# Side-chain edits in a nanobody designed against an antibiotic biosynthesis monooxygenase

A helical glutamate, set within reach of several aromatic side chains of the starting nanobody, marked the chosen site on an antibiotic biosynthesis monooxygenase from Actinomycetota. Beside it lay an alanine-rich surface and a strand. All structures and binding effects described here were predicted by a model, and none was measured experimentally.

Target sequence: MATSLYARIHARPGHEQAVANLLATLAPAVQSEPGNLAFEPWRETDSAGTFFVYEVYADDEAFAAHLAAPHCEEFNTALAEHVTGGKSELTTLDALLETA

Starting nanobody: QVQLVESGGGSVQAGGSLRLSCAASGVTFSLDVMGWFRQAPGKQREFVAAIIVASGRAYYADSVKGRFTITRDNAKNTMYLQMDSLKPEDTAVYYCNAYELRRGRDYDEYWGQGTQVTVSS

Backbone model:
Amino acid sequence: MATSLYARIHARPGHEQAVANLLATLAPAVQSEPGNLAFEPWRETDSAGTFFVYEVYADDEAFAAHLAAPHCEEFNTALAEHVTGGKSELTTLDALLETA
Amino acid sequence: QVQLVESGGGSVQAGGSLRLSCAASGVTFSLDVMGWFRQAPGKQREFVAAIIVASGRAYYADSVKGRFTITRDNAKNTMYLQMDSLKPEDTAVYYCNAYELRRGRDYDEYWGQGTQVTVSS
């Protein structure tokens, strides 16, 4: 079963571009993971410091591989000083509609 | 409560080898990812290696590829880091780390106390 989630990221004031740059570097690396099915970063139109990432992985093992990947560990380490709370906030999702 | 205990640290001359161990106890469910980080004085903690428990697939930081090998003993809930061709730049406190995925929530993350590795020229 696919593992679906979204991340919310709240840049500290003045750190918005640093967060955007980190996400721009991260996205191609995650999208290259064999088990990643979606990695879609967004910035809120009316809040330059608020970022949203929709993520889908093939299964729980694919998500475990994502967490273990060097590019993710490096991103999370670098992100900490730029964001409120020191990390991204993840929320898992259930599909509303079955995939045929 | 999951506890991680590192061992195997010590001093070695450049070019030498060490093997670190991380024993996990208090595991109610299986851990999903285990790994190693290190921190030298005055520097950020940095990623070293990780292993996916179910598949045995391993990942390495570029700085240690070809020199370090992470493995896991399935029977003992113990992870190892074999460190070969050690350089003075490898001097750091090494921390064991693990993730436990939980349905419907974030993951739980566990850290060991650290073990010192010193590589002299």
């Amino acid at each position: 079963m696919a593992t679906s989630l979204y991340a919310r990221i709240h840049a500290r004031p003045g750190h918005e571009q640093a967060v955007a740059n980190l996400l721009a570097t991260l996205a191609p690396a995650v999208q290259s993971e064999p088990g990643n099915l979606a990695f879609e970063p967004w910035r809120e139109t009316d809040s330059a410091g608020t970022f949203f990432v929709y993520e889908v992985y093939a299964d729980d093992e694919a998500f475990a591989a994502h967490l273990a990947a060097p590019h993710c560990e490096e991103f999370n380490t670098a992100l900490a000083e730029h964001v409120t709370g020191g990390k991204s906030e993840l929320t898992t999702l259930d599909a509303l509609l079955e995939t045929a | 409560q999951v506890q991680l205990v590192e061992s195997g640290g010590g001093s070695v001359q450049a070019g030498g080898s060490l093997r670190l161990s991380c024993a996990a106890s208090g595991v109610t469910f299986s851990l999903d990812v285990m790994g190693w980080f290190r921190q030298a004085p005055g520097k950020q903690r940095e990623f070293v290696a990780a292993i996916i428990v179910a598949s045995g697939r391993a990942y390495y930081a570029d700085s240690v590829k070809g020199r370090f090998t992470i493995t896991r003993d399935n029977a003992k809930n113990t992870m190892y880091l074999q460190m070969d061709s050690l350089k003075p730049e490898d001097t750091a406190v090494y921390y064991c780390n693990a993730y436990e995925l939980r349905r419907g929530r974030d993951y739980d993350e566990y850290w060991g106390q650290g073990t010192q590795v010193t590589v002299s020229s």

Residues are numbered sequentially along each chain, without an antibody numbering scheme. The glutamate, target Glu73, met the binder's framework residues Phe37 and Phe47 and its CDR3 residue Tyr99. CDR1 and CDR2 covered the alanines, and CDR3 reached the strand at target Leu90. Each step edited binder residues in the best design so far and was compared with that design.

Step 1. CDR3 received tyrosine in place of Asp106 and asparagine in place of Tyr107. Both original residues had rested on target Leu90, and Tyr107 also on Leu67. Predicted binding was weaker, and the edits were dropped. The model could not place the variant reliably. Losing a ring from the two leucines may have mattered, but the edits could not be separated.

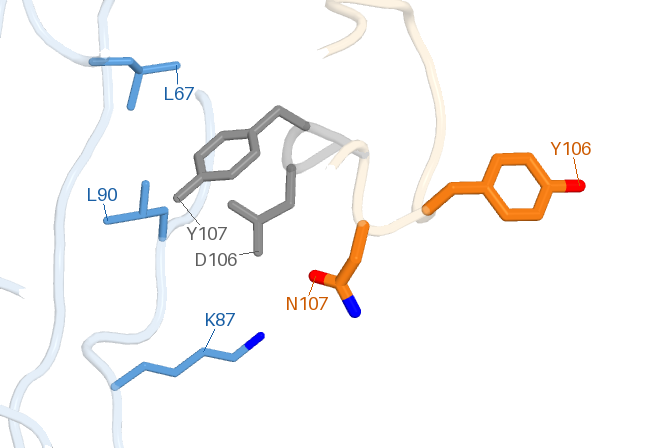
Tyr106 and Asn107 overlaid on the earlier pose near target Leu67, Lys87 and Leu90, with old side chains gray, new ones orange and target residues blue. The close-ups each come from a single predicted structure, whose polar contacts are dashed; the text follows the consensus of the predictions, so the two can differ.

Step 2. Three CDR3 edits came together: leucine in place of Gly104, isoleucine in place of Asp106 and glutamate in place of Tyr107. Gly104 had grazed target Thr92, and the other two made the leucine contacts described above. The variant was less likely to bind, by the model, and was set aside. Its pose was uncertain, though a charge beside nonpolar leucines or reduced loop flexibility could have contributed.

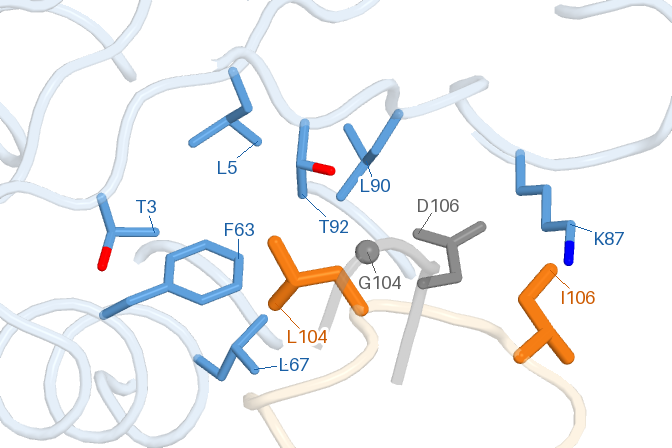
Leu104 and Ile106 overlaid on the earlier pose near target Leu67, Leu90 and Thr92.

Step 3. CDR2 took aspartate in place of Tyr59, whose ring had lain against target Ala68 and Pro70. This edit was predicted to be harmful and was discarded. No dependable pose emerged. A short, charged side chain was probably a poor cover for that nonpolar patch.

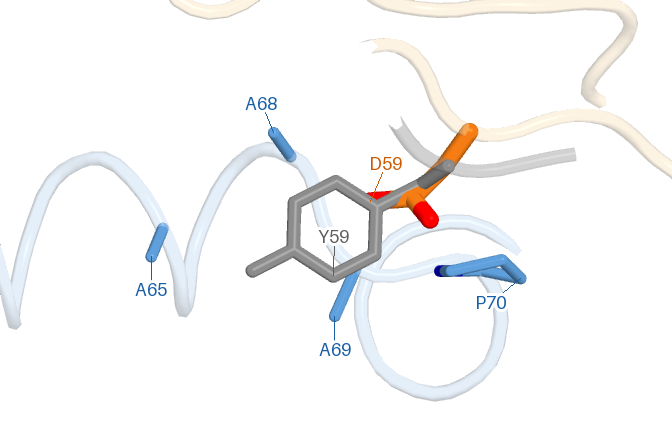
Aspartate in place of Tyr59, with target Ala65, Ala68, Ala69 and Pro70.

Step 4. The edits were aspartate in place of Tyr99 and glycine in place of Tyr107, both in CDR3. Each tyrosine had touched target Leu67, and Tyr99 had also hydrogen-bonded to Glu73. The result was expected to be a weaker binder and was not kept. Its placement was unresolved, but repulsion between Asp99 and Glu73 and the loss of both rings were plausible causes.

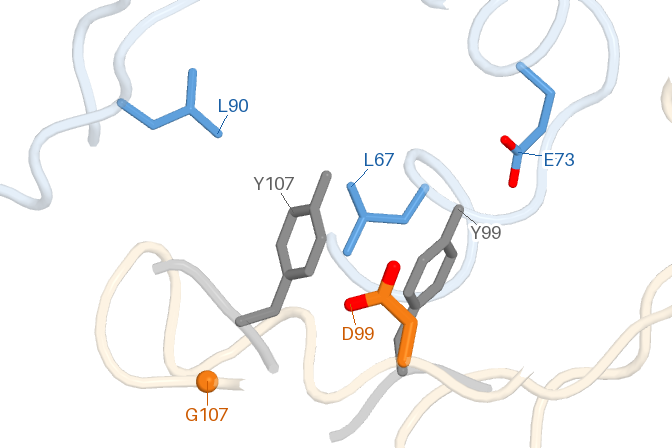
Asp99 and Gly107 overlaid on the earlier pose near target Leu67, Glu73 and Leu90.

Step 5. CDR3 carried arginine in place of Leu101, which had leaned on target Phe63. The edit was predicted to be harmless but offered no gain, so leucine stayed. Arginine's long hydrocarbon stem might have stood in for leucine, although the pose was too uncertain to tell.

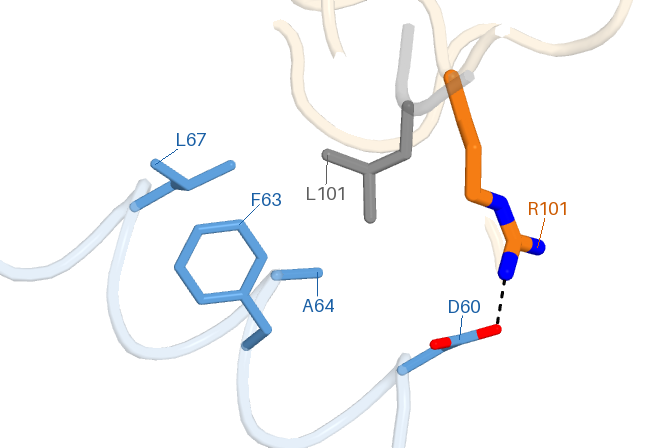
Arginine in place of Leu101, with target Asp60, Phe63, Ala64 and Leu67.

Step 6. CDR1 was given phenylalanine in place of Val33, which had sat against target Ala64 and Ala68. The variant was predicted to bind more weakly, and valine was retained. The model settled on no clear arrangement. Alanines allow a partner to approach a helix closely, so a large ring may have pushed the surfaces apart.

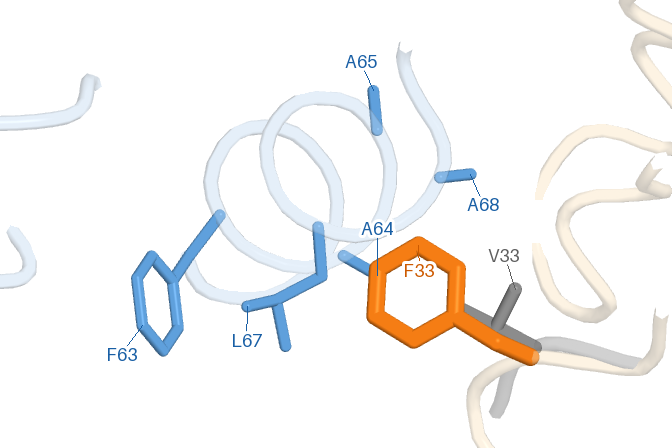
Phe33 overlaid on the earlier pose near target Ala64, Leu67 and Ala68.

Step 7. CDR3 received asparagine in place of Asp106 and proline in place of Tyr107, replacing the pair that lay on target Leu90 and, through Tyr107, Leu67. Predicted binding was stronger, and this became the best design so far. Asn106 hydrogen-bonded to the backbone of target Leu90 and Thr92 and to the Thr92 side chain, and touched Thr91. Pro107 met target Phe63. Unlike aspartate, asparagine can donate as well as accept side-chain hydrogen bonds, which suits an exposed strand edge, while proline may have stiffened the loop. Neither edit could be credited alone.

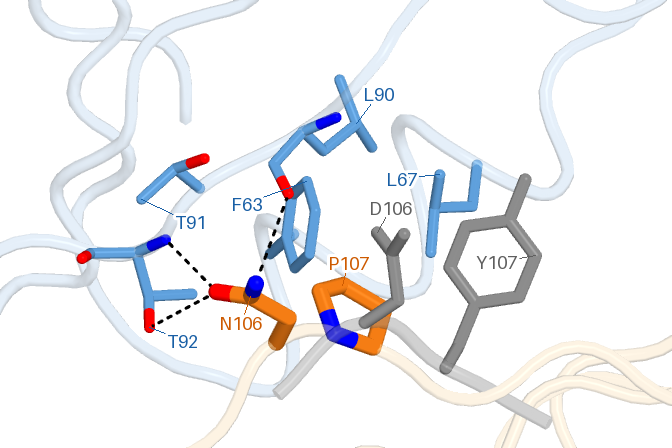
Asn106 and Pro107 with target Phe63, Leu67, Leu90, Thr91 and Thr92.

Step 8. This variant combined lysine in place of Tyr59 with phenylalanine in place of Gly104. The tyrosine had covered target Ala68 and Pro70, and the glycine had brushed Thr92. The pair was predicted to be very harmful and was abandoned. No trustworthy pose was obtained. As in step 3, a charge had displaced the ring from a nonpolar patch, though bulk at position 104 could also have been responsible.

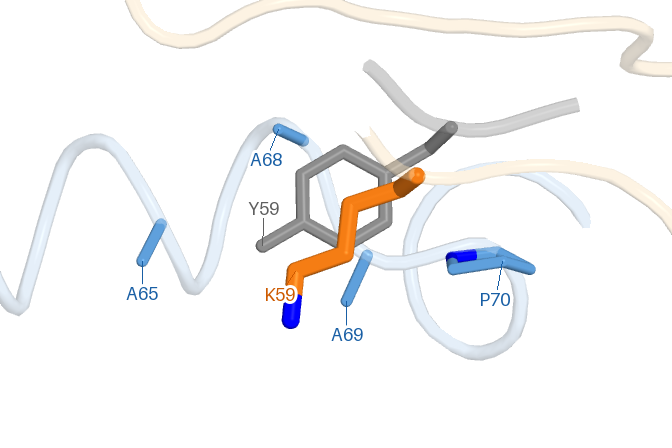
Lysine in place of Tyr59, with target Ala65, Ala68, Ala69 and Pro70.

Step 9. CDR2 took valine in place of Ile52, which had contacted target Ala64 and Ala65. The variant was predicted to bind much more tightly and became the best design so far. Valine kept the same partners, while binder Tyr59 gained target Ala69 and binder Leu101 gained target Asp60. Binder Arg103 moved its salt bridge from target Asp60 to Asp94. Trimming one carbon may have let the nanobody settle better against the helix.

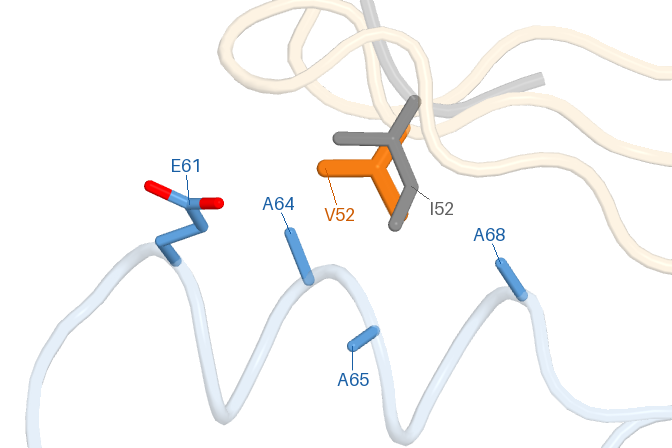
Valine in place of Ile52, with target Glu61, Ala64, Ala65 and Ala68.

Step 10. CDR3 carried phenylalanine in place of Arg105, which had only skimmed target Leu90 and Thr92. Predicted binding was much weaker, so arginine remained. The ring made the same marginal contacts, which left the loss unexplained.

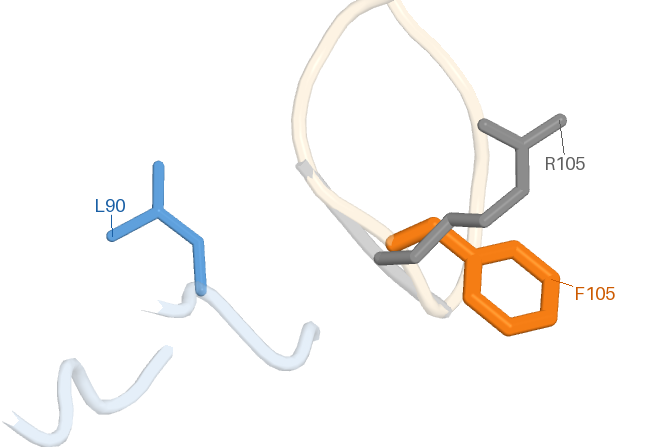
Phenylalanine in place of Arg105, with target Leu90.

Step 11. The edits were tyrosine in place of Gly104 and methionine in place of Asn106. By now the Gly104 backbone hydrogen-bonded to target Thr92, and Asn106 bonded to the backbone of target Ser88 and Leu90. The variant was far less likely to bind, by the model, and was dropped. Tyr104 preserved the Thr92 bond, but Met106 merely rested on Lys87 and Leu90, and the salt bridge from binder Arg103 to Asp94 disappeared. These lost polar links were a likely cause.

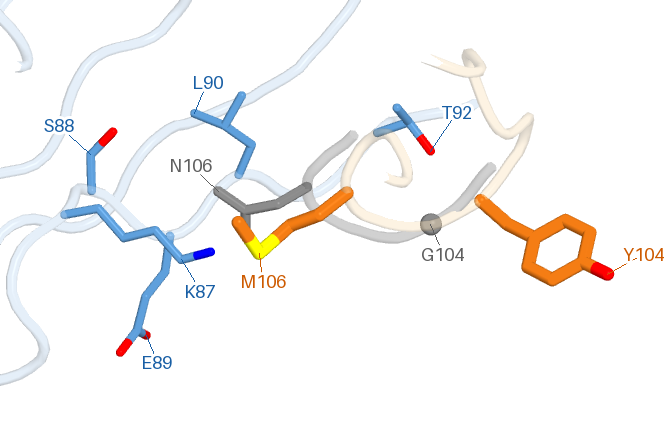
Tyr104 and Met106 with target Lys87, Ser88, Leu90 and Thr92.

Step 12. The nanobody received tyrosine in place of Ser55 in CDR2 and histidine in place of Asn106. Serine had hydrogen-bonded to target Glu61, and asparagine to the strand backbone. The result was expected to be a much weaker binder and was not kept. Its position could not be established. Both new side chains can form hydrogen bonds, but their rings may not have fitted where small polar groups had.

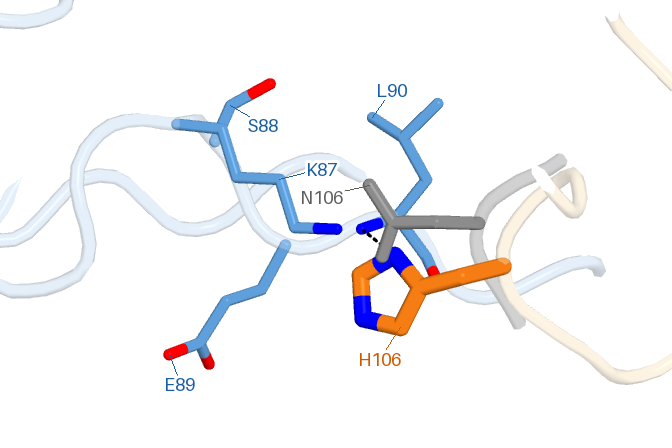
Histidine in place of Asn106, with target Lys87, Ser88, Glu89 and Leu90.

Step 13. CDR1 took valine in place of Thr28, which had no lasting contact with the target. Predicted binding was essentially unchanged, and threonine stayed. Valine also lay clear of the interface, which probably explained the indifference.

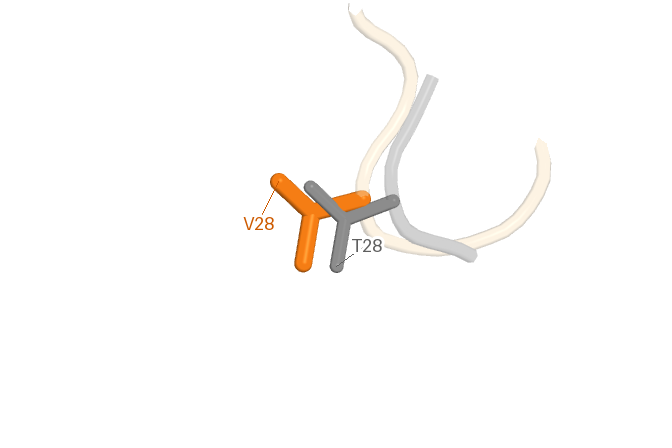
Valine in place of Thr28, with no target residue near enough to draw.

Step 14. CDR3 was given phenylalanine in place of Leu101 and valine in place of Asn106. Leucine had touched target Asp60 and Phe63, while asparagine held the strand. The variant was predicted to bind far more weakly and was discarded. Phe101 spread over target Phe63, Ala64 and Leu67, and binder Pro107 regained Phe63. Val106, however, only touched Leu90, and the Asp94 salt bridge was again lost. Added nonpolar contact apparently could not replace the polar links, although neither edit was tested alone.

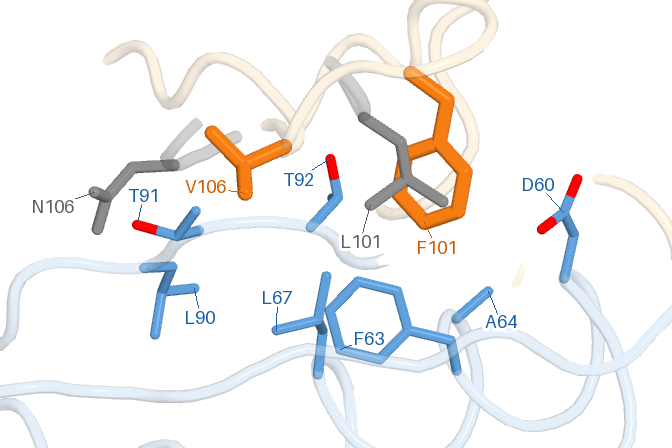
Phe101 and Val106 with target Phe63, Ala64, Leu67 and Leu90.

Step 15. Three edits were combined: asparagine in place of Asp32 (CDR1), threonine in place of Ala58 (CDR2) and lysine in place of Tyr99 (CDR3). Asp32 had grazed target Ala64, Ala58 had no stable partner, and Tyr99 now touched only Leu67. The set was predicted to be helpful and gave the new best design so far. Lys99 kept the Leu67 contact and formed a salt bridge with target Glu73, while the other positions gained no contacts. Charge pairing was a plausible explanation, consistent with step 4, but lysine was not tested alone.

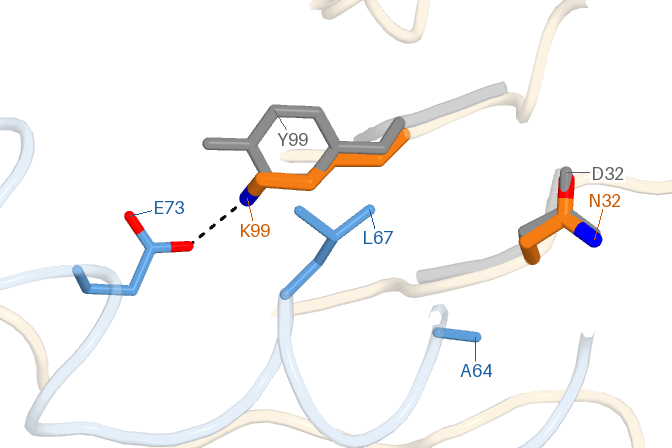
Lys99 and Asn32 with target Ala64, Leu67 and Glu73.

Step 16. CDR3 carried leucine in place of Asp108, which had made no persistent target contact. The variant was about as likely to bind, by the model, and was not adopted. Leucine found no partner either, so the position probably contributed little.

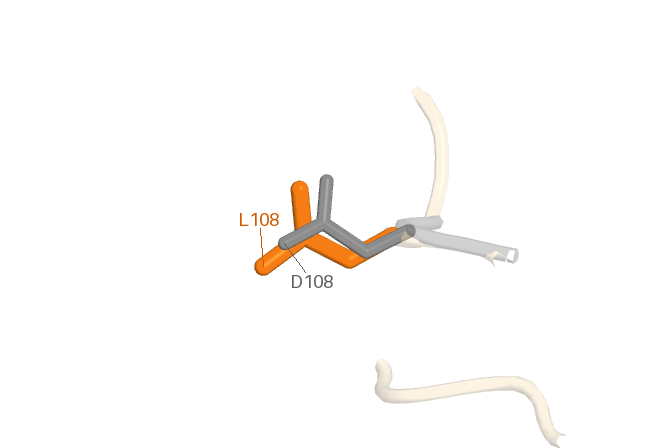
Leucine in place of Asp108, with no target residue near enough to draw.

The best design overall came from step 15 and carried Asn32, Val52, Thr58, Lys99, Asn106 and Pro107. It was predicted to bind much more tightly than the starting nanobody, with a confidently modelled interface.

Final nanobody: QVQLVESGGGSVQAGGSLRLSCAASGVTFSLNVMGWFRQAPGKQREFVAAIVVASGRTYYADSVKGRFTITRDNAKNTMYLQMDSLKPEDTAVYYCNAKELRRGRNPDEYWGQGTQVTVSS

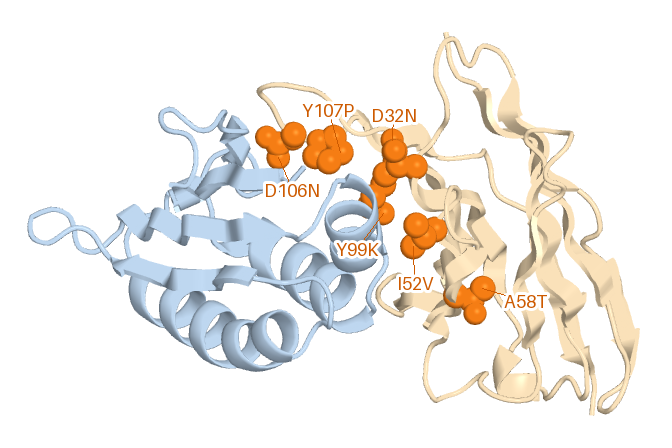
The final complex, with the target pale blue, the binder pale orange and side chains that differ from the start as orange spheres.

Against the target's alanine-rich helix, the predictions favored compact nonpolar side chains, namely valine at binder positions 33 and 52. They favored Tyr59 over target Ala68 to Pro70, and the best design kept Ser55 bonded to target Glu61. Around target Glu73, the preferred arrangement was binder Lys99 alongside the unedited Phe37 and Phe47.

Along the target's strand, the predictions favored backbone hydrogen bonds from binder Asn106 to Ser88 and Leu90, and from binder Gly104 to Thr92. Binder Arg103 paired with target Asp94, while binder Leu101 and Pro107 covered target Phe63 and Leu67. The preferences at 55, 99, 104, 106 and 107 rested on combined edits and were therefore less certain.

Single edits argued against extra bulk at 33 or 52, aspartate at 59 and phenylalanine at 105. Combined edits suggested avoiding an acid facing Glu73, large residues at 104, and nonpolar or aromatic replacements for Asn106.